# Minibinder design review for UPF0235 protein XU13_C0005G0058

The target was UPF0235 protein XU13_C0005G0058, from unclassified Candidatus Rokubacteria.

Target sequence: MRGASRADSALLRVRVQPRAGSDEVVGWDGATLRVRVHAAPVDGEANQALLALLARAFRVPRSAVTLVRGSHARHKLVRVEGCSLQTLEARIKAGLL

Starting binder sequence: SILARLARILARDPELRREFAEDVEDFRAYRRKQGKEGSSPEEVAAEFEELARDFMVYFFGEQ

The predicted pose of the binder on its target:
């Protein structure tokens, strides 16, 4: 029997809606997480704010959330360590209730 | 090339064409914020290829 003690990670498609009134996680649209932000998601400061927002929404340490692709675009790939995608989906749904 | 492959995909998919146009708009905003309007054609092309690669990976996965 193989051991079950292994770090999970999830790779998320994130679609950013810029120029919003506030920073917030909107919810899932299919396999894509939709997020609203005030600032355009085109530079390092904006990206760090986005990753911090996601860490809070997912209830994971900030260090667990990294940007994989899309540094200058609203279509971003984000990796979350220590959680399965199923767990992250549940946490977002619970937070939106 | 990645740009030629992307061009063929976008020719057939109006929804993806709109999505890519948004990424191009954001890319141009990034370049203006960084003061890169005077970049060499080679630098611009390299950055644009990376944008296209990121778009392809987002929608279609690793190639």
């Amino acid at each position: 029997m193989r051991g079950a003690s292994r770090a999970d990670s999830a790779l998320l498609r994130v679609r950013v809606q810029p120029r919003a009134g506030s920073d917030e996680v909107v919810g899932w649209d299919g396999a894509t997480l939709r997020v609203r932000v005030h600032a355009a998601p085109v530079d390092g400061e904006a990206n760090q704010a986005l990753l911090a927002l996601l860490a809070r929404a997912f209830r994971v340490p900030r260090s667990a959330v990294t940007l994989v692709r899309g540094s200058h675009a609203r279509h971003k790939l984000v990796r979350v360590e220590g959680c399965s995608l199923q767990t992250l989906e549940a946490r977002i749904k619970a937070g939106l209730l | 090339s990645i740009l030629a492959r992307l061009a063929r995909i976008l020719a057939r998919d109006p929804e993806l064409r709109r999505e890519f146009a948004e990424d191009v708009e954001d890319f141009r905003a990034y370049r203006r914020k960084q003061g890169k309007e005077g970049s060499s054609p080679e630098e611009v092309a390299a950055e644009f290829e990376e944008l296209a690669r990121d778009f392809m990976v987002y929608f279609f996965g690793e190639q």

All structures and effects on binding were computational predictions, and none was measured.

1. Taken on its own, Y to Q at position 30 appeared to strongly disfavor predicted binding. In the starting design, which remained the incumbent, Y30 on helix 2 lay against target V42 and H72. The glutamine design could not be placed reliably on the target. A flexible, polar amide was probably a poor substitute for a broad ring on this surface.

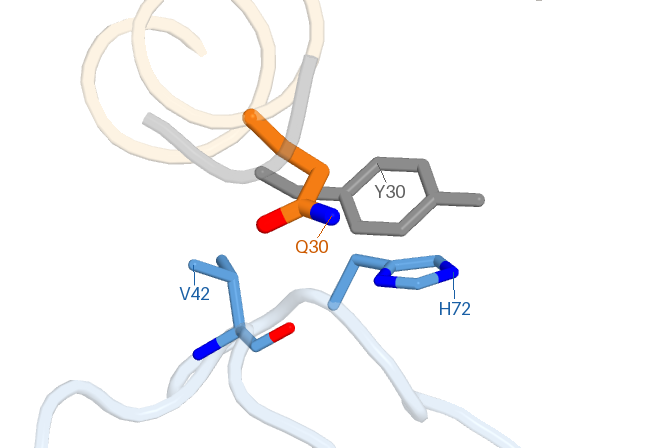
Y to Q at binder position 30, with the old side chain in gray, the new one in orange, and target V42 and H72 in blue. Throughout, dashed lines are the polar contacts of just the one model drawn; the description keeps to bonds found in a majority of the models.

2. Introducing Y to F at position 58 lowered the binder's predicted affinity. On helix 3, Y58 made a backbone hydrogen bond to target R13 and nestled among target R13, V14, H75, K76 and L77. Phenylalanine kept all of this except the L77 contact. Since the two side chains differ only by a hydroxyl, that group may have helped the ring sit in a partly polar site.

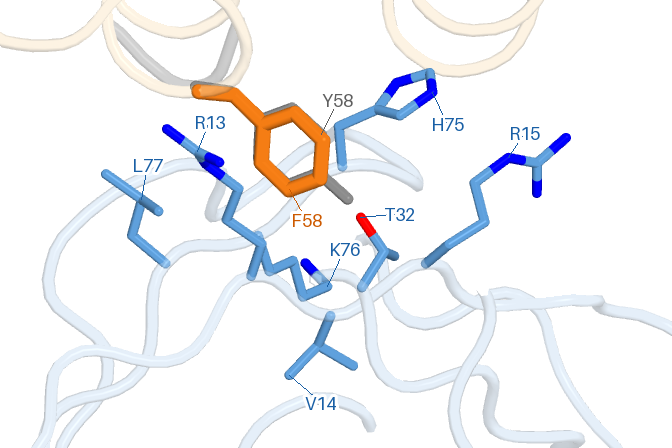
Y to F at binder position 58, among target R13, V14, R15, T32, H75, K76 and L77.

3. Relative to the incumbent, Y to F at position 30 gave a poorer predicted binder. The ring still rested on target V42 and H72, but binder D54, on helix 3, lost its hydrogen bond to the backbone of target G70. Removing the hydroxyl may have shifted how the binder sat, even though the local partners were unchanged.

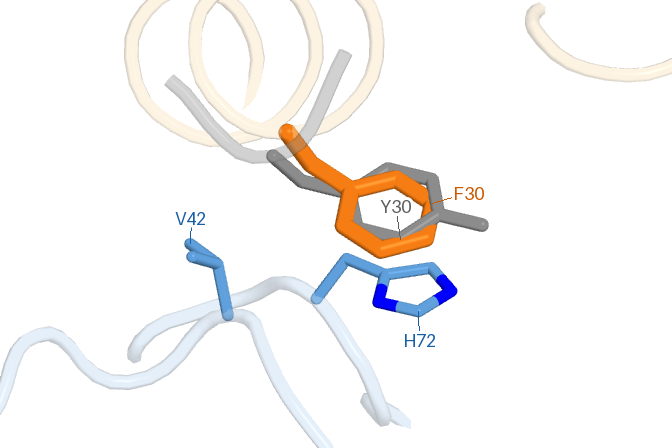
Y to F at binder position 30, beside target V42 and H72.

4. By itself, Y to M at position 58 was predicted to disfavor binding heavily. No dependable bound arrangement emerged to compare with tyrosine's contacts across the target strands carrying R13 and H75. Methionine is hydrophobic but narrow and flexible, which suggested that the site needed the flat shape of a ring as well as nonpolar bulk.

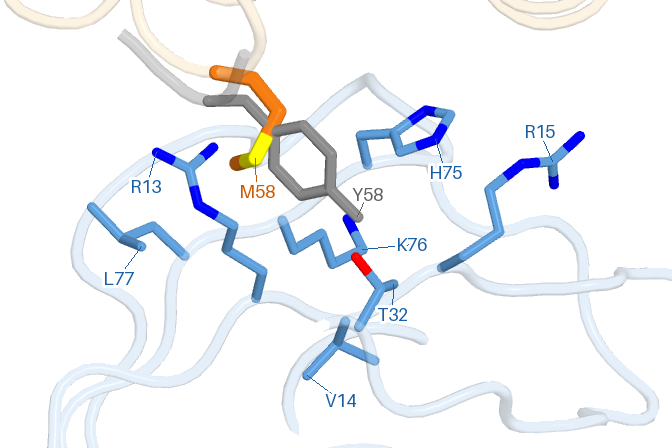
Y to M at binder position 58, with target R13, V14, R15, T32, H75, K76 and L77.

5. Introducing Y to D at position 58 sharply lowered the computed affinity and left the binder's placement uncertain. A negative charge might have seemed a match for target R13 and K76, but tyrosine had also covered the nonpolar target residues V14 and L77. Aspartate was probably too short to fill that space and costly to withdraw from water.

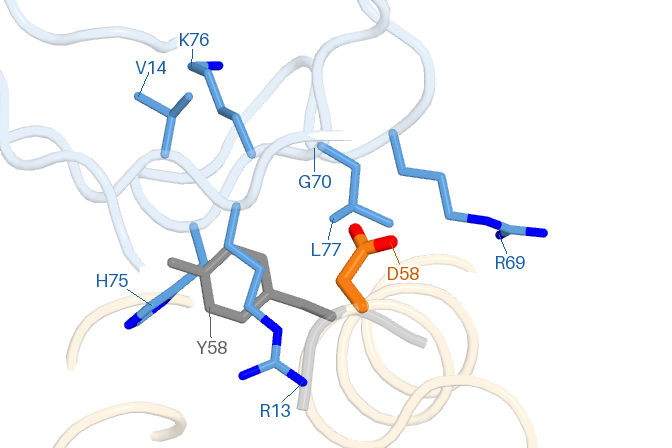
Y to D at binder position 58, overlaid on the earlier design's pose, with target R13, V14, R69, G70, H75, K76 and L77.

6. Compared with the incumbent, E to Q at position 50 together with L to W at position 51 made a poorer predicted binder. Both sat on helix 3, and position 50 had no lasting target contact before or after. L51 had only grazed target A73, whereas W51 pressed against H72 and A73. Meanwhile, binder D23 lost its contact with target A73 and its hydrogen bond to the R74 backbone, and binder D26 came away from target V42. The bulky indole may have crowded helix 2, though neither replacement was tested alone.

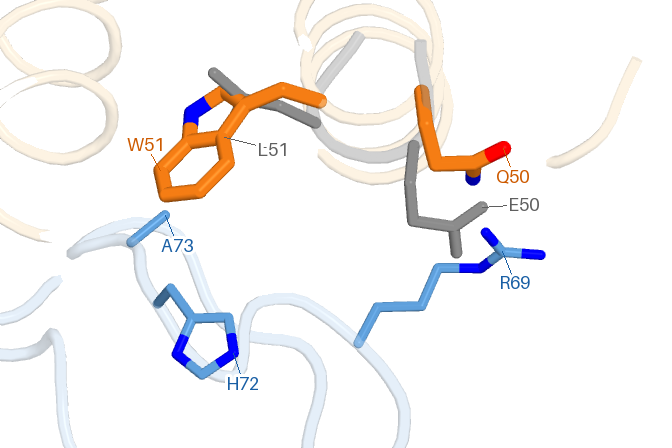
L to W at binder position 51 and E to Q at position 50, with target R69, H72 and A73.

7. Taken alone, K to E at position 33 appeared to disfavor modelled binding. K33, on helix 2, had formed a salt bridge with target D43. Glutamate found no stable partner, and binder D26 lost touch with target V42. The charge reversal likely turned an attraction to this acidic loop residue into a repulsion.

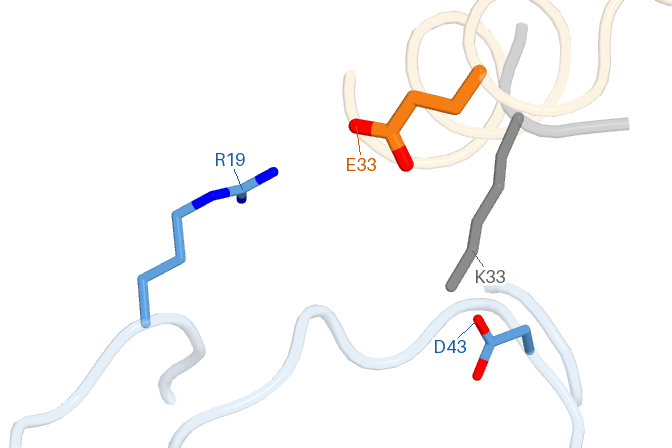
K to E at binder position 33, with target R19 and D43.

8. Introducing E to Q at position 19 along with Y to F at position 58 reduced the expected affinity. On helix 2, Q19 preserved glutamate's hydrogen bond and packing with target H75 but, being neutral, gave up the salt bridge to target R15. Binder E22 also stopped touching target R74. F58 retained all of tyrosine's contacts this time, so the loss of target L77 in design 2 was not inevitable. Because F58 had already fared worse alone, the effect of Q19 remained unclear.

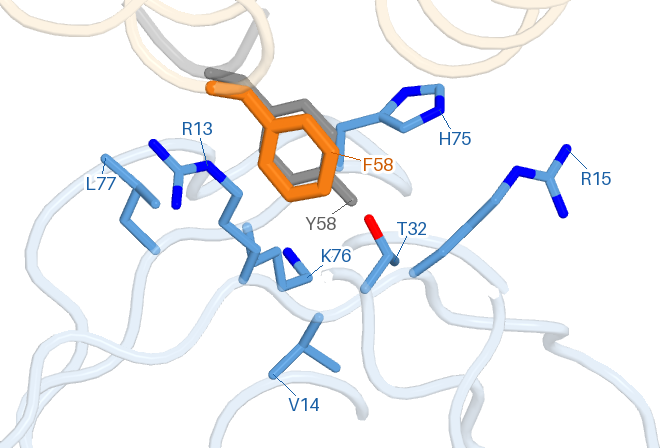
Y to F at binder position 58, surrounded by target R13, V14, R15, T32, H75, K76 and L77.

9. Against the incumbent, V to L at position 57 yielded a weaker binder in the prediction. V57, on helix 3, had leaned on target R69 and L77. Leucine met only R69, and binder D23 lost its hydrogen bond to the target R74 backbone. Valine's compact, beta-branched shape seemed to fit these strands better than a longer hydrophobic side chain.

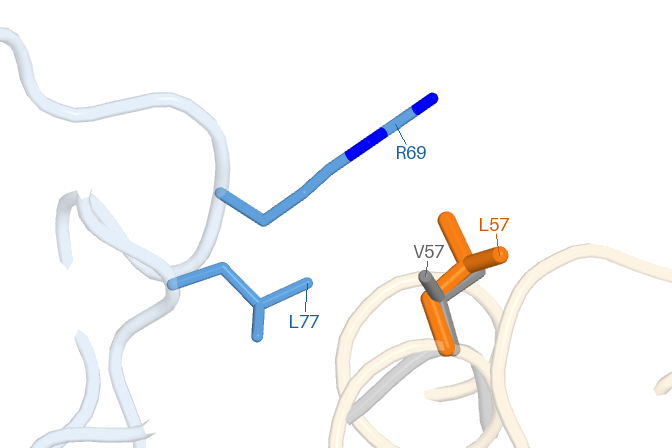
V to L at binder position 57, beside target R69 and L77.

10. On its own, F to E at position 59 was computed to disfavor binding severely. F59, on helix 3, had rested against target H75, and the glutamate design produced no trustworthy complex. The phenyl ring may have both covered that histidine and supported the binder's own fold, roles that a carboxylate would fill poorly.

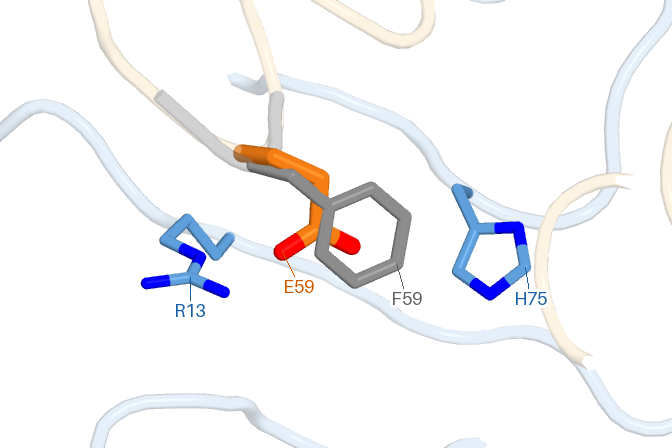
F to E at binder position 59, with target R13 and H75.

11. Introducing E to D at position 22 kept the predicted affinity about the same. On helix 2, E22 had paired with target R15 and lain against target R74. Aspartate maintained both interactions and added a salt bridge to R74, with no evident benefit. Either length of acidic side chain seemed acceptable between these flexible arginines, and the incumbent kept E22.

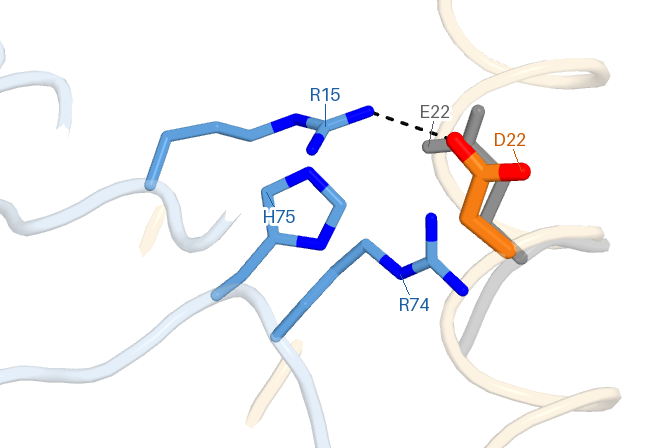
E to D at binder position 22, with target R15, R74 and H75.

12. Relative to the incumbent, Y to W at position 30 made a better predicted binder, and this design became the new incumbent. Tryptophan lay against target V42 and H72, just as tyrosine had. Its larger ring system probably covered those loop residues more fully. It also carried a polar group, as tyrosine did and phenylalanine did not, although no hydrogen bond to the target was seen from it.

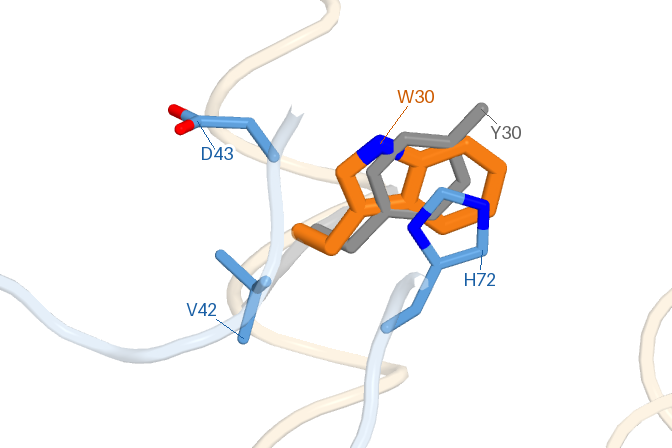
Y to W at binder position 30, with target V42, D43 and H72.

13. Taken on its own, R to L at position 28 appeared to disfavor predicted binding in the W30 incumbent. Neither side chain at this helix 2 position engaged the target consistently, so the contacts did not explain the result. R28 was retained.

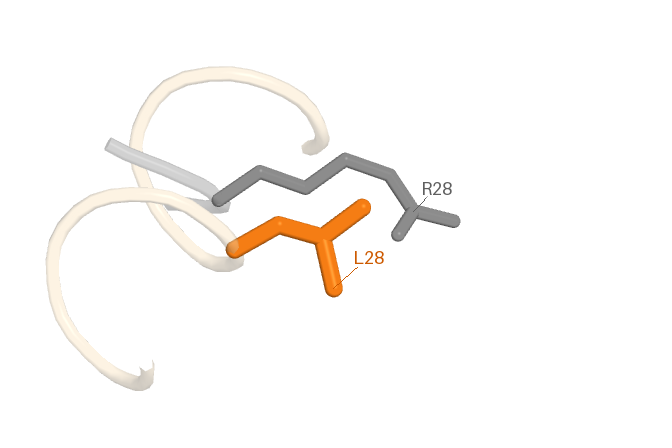
R to L at binder position 28, with no target residue near enough to be drawn.

14. Introducing W to K at position 30 greatly lowered the modelled affinity. The ring that had covered target V42 and H72 was gone, and no reliable placement was found. Lysine could in principle have paired with nearby target D43, but, as with glutamine, a flexible polar chain seemed unable to stand in for an aromatic face.

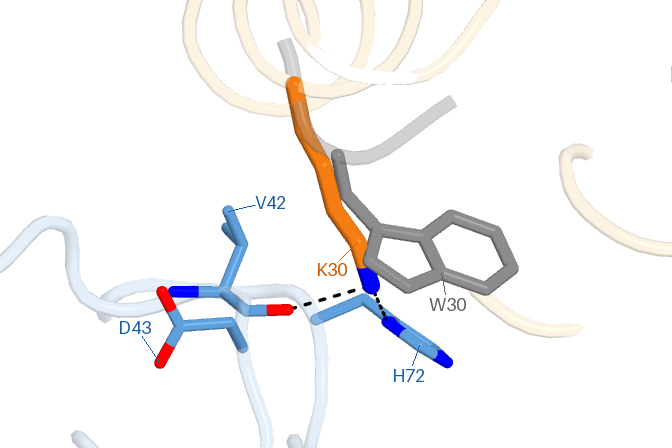
W to K at binder position 30, with target V42, D43 and H72.

15. Compared with the incumbent, D to E at position 23 plus E to H at position 62 made a far poorer predicted binder, with no well-defined bound position. On helix 2, D23 had fitted against target A73 and H75 while hydrogen bonding to H75 and the R74 backbone. E62, in the binder's terminal loop, had formed a salt bridge with target R69. Lengthening the aspartate may have spoiled closely spaced hydrogen bonds, and histidine removed the charge facing R69, but the two effects could not be separated.

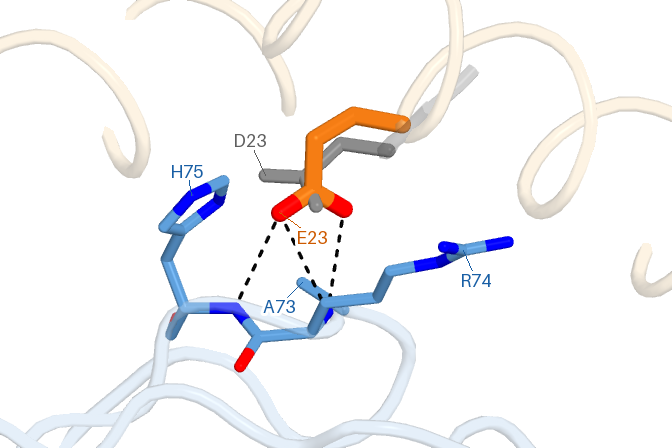
D to E at binder position 23, with target A73, R74 and H75.

16. Taken together, E to D at position 19 and F to W at position 27 appeared to favor predicted binding, and both joined W30 in the incumbent. On helix 2, the shorter D19 still touched target H75 but lost its hydrogen bond to that residue and its salt bridge to target R15. F27 had only brushed target H72, whereas W27 formed a backbone-to-backbone hydrogen bond with it. That bond did not involve the indole, so the pair may have helped by reseating the helix against the target loop. Neither replacement could be credited alone.

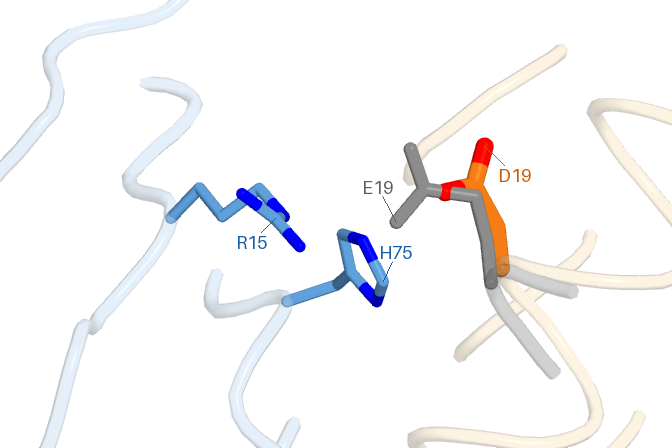
E to D at binder position 19, with target R15 and H75.

17. Introducing E to I at position 22 and D to I at position 26 cut the predicted affinity steeply, and the bound geometry became uncertain. In the incumbent, E22 paired with target R15. D26, a turn further along helix 2, touched target A73 and held target R74 through a salt bridge and a hydrogen bond to its backbone. Isoleucine side chains could supply none of the polar interactions and probably suited this basic patch poorly, though the share of each replacement was unknown.

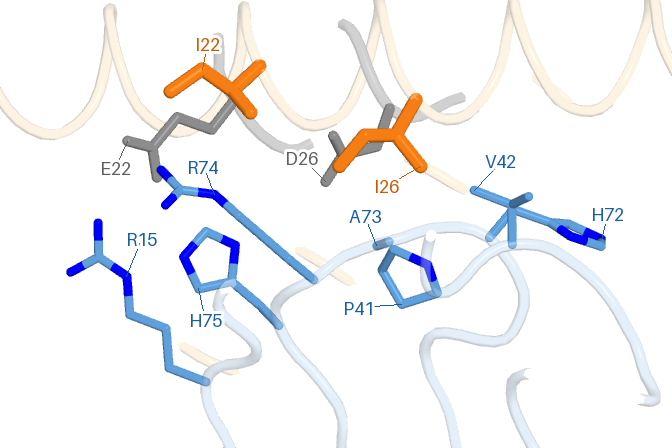
D to I at binder position 26 and E to I at position 22, with target R15, P41, V42, H72, A73, R74 and H75.

18. Relative to the incumbent, D to S at position 26 made a better predicted binder and was carried forward. Serine stayed against target A73 and exchanged aspartate's interactions with target R74 for a hydrogen bond to the target H72 backbone. Binder D23 gained hydrogen bonds to the backbone of target R74 and H75, while binder E22 lost contact with R74. A small, neutral hydroxyl side chain may have let the loop settle against D23, outweighing the lost salt bridge.

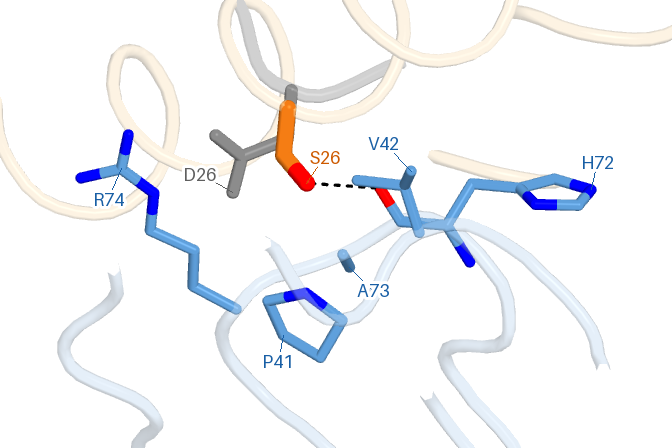
D to S at binder position 26, with target P41, V42, H72, A73 and R74.

Design 18 was the best overall and was predicted to bind far better than the start. It carried E to D at position 19, D to S at position 26, F to W at position 27 and Y to W at position 30.

Final binder sequence: SILARLARILARDPELRRDFAEDVESWRAWRRKQGKEGSSPEEVAAEFEELARDFMVYFFGEQ

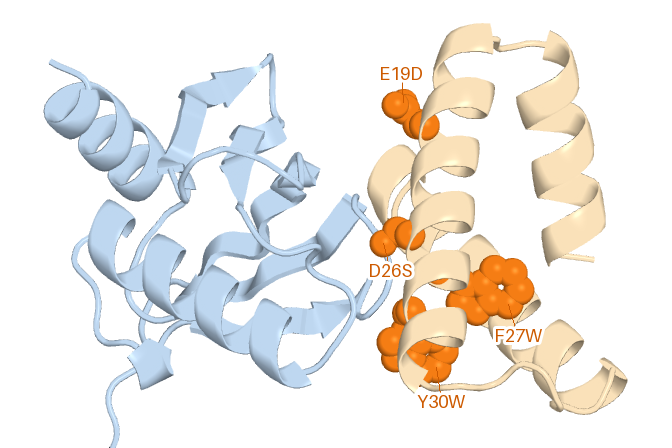
The whole final complex, with the target in pale blue, the binder in pale orange and the side chains that differ from the start as orange spheres.

The predictions favored a binder whose helix 2 followed the target loops around V42 and H72. Position 30 needed an aromatic ring, preferably tryptophan, which in the final complex covered target V42, D43 and H72. Short polar side chains, D23 and S26, suited the target backbone from H72 to H75. D19 and W27 were favored as a pair. Complementary charges surrounded these contacts, with binder K33 facing target D43, an acid at position 22 facing target R15, and binder E25 facing target R74.

On helix 3, which lay across the target strands, the predictions favored tyrosine at position 58 over every alternative tried, and in the final complex it also hydrogen bonded to the target V14 backbone. Beside it, they preferred compact V57 against target R69 and L77, and aromatic F59 against target H75. Binder D54 and E62 paired with target R69, although neither was varied alone.

The predictions argued most strongly against removing the rings at positions 30, 58 or 59, placing isoleucine at both 22 and 26, or combining E23 with H62. They also disfavored glutamate at 33, leucine at 28 or 57, and Q50 with W51. Added contacts did not reliably help, and the favored designs kept their aromatic packing while giving up some salt bridges and gaining hydrogen bonds to the target backbone.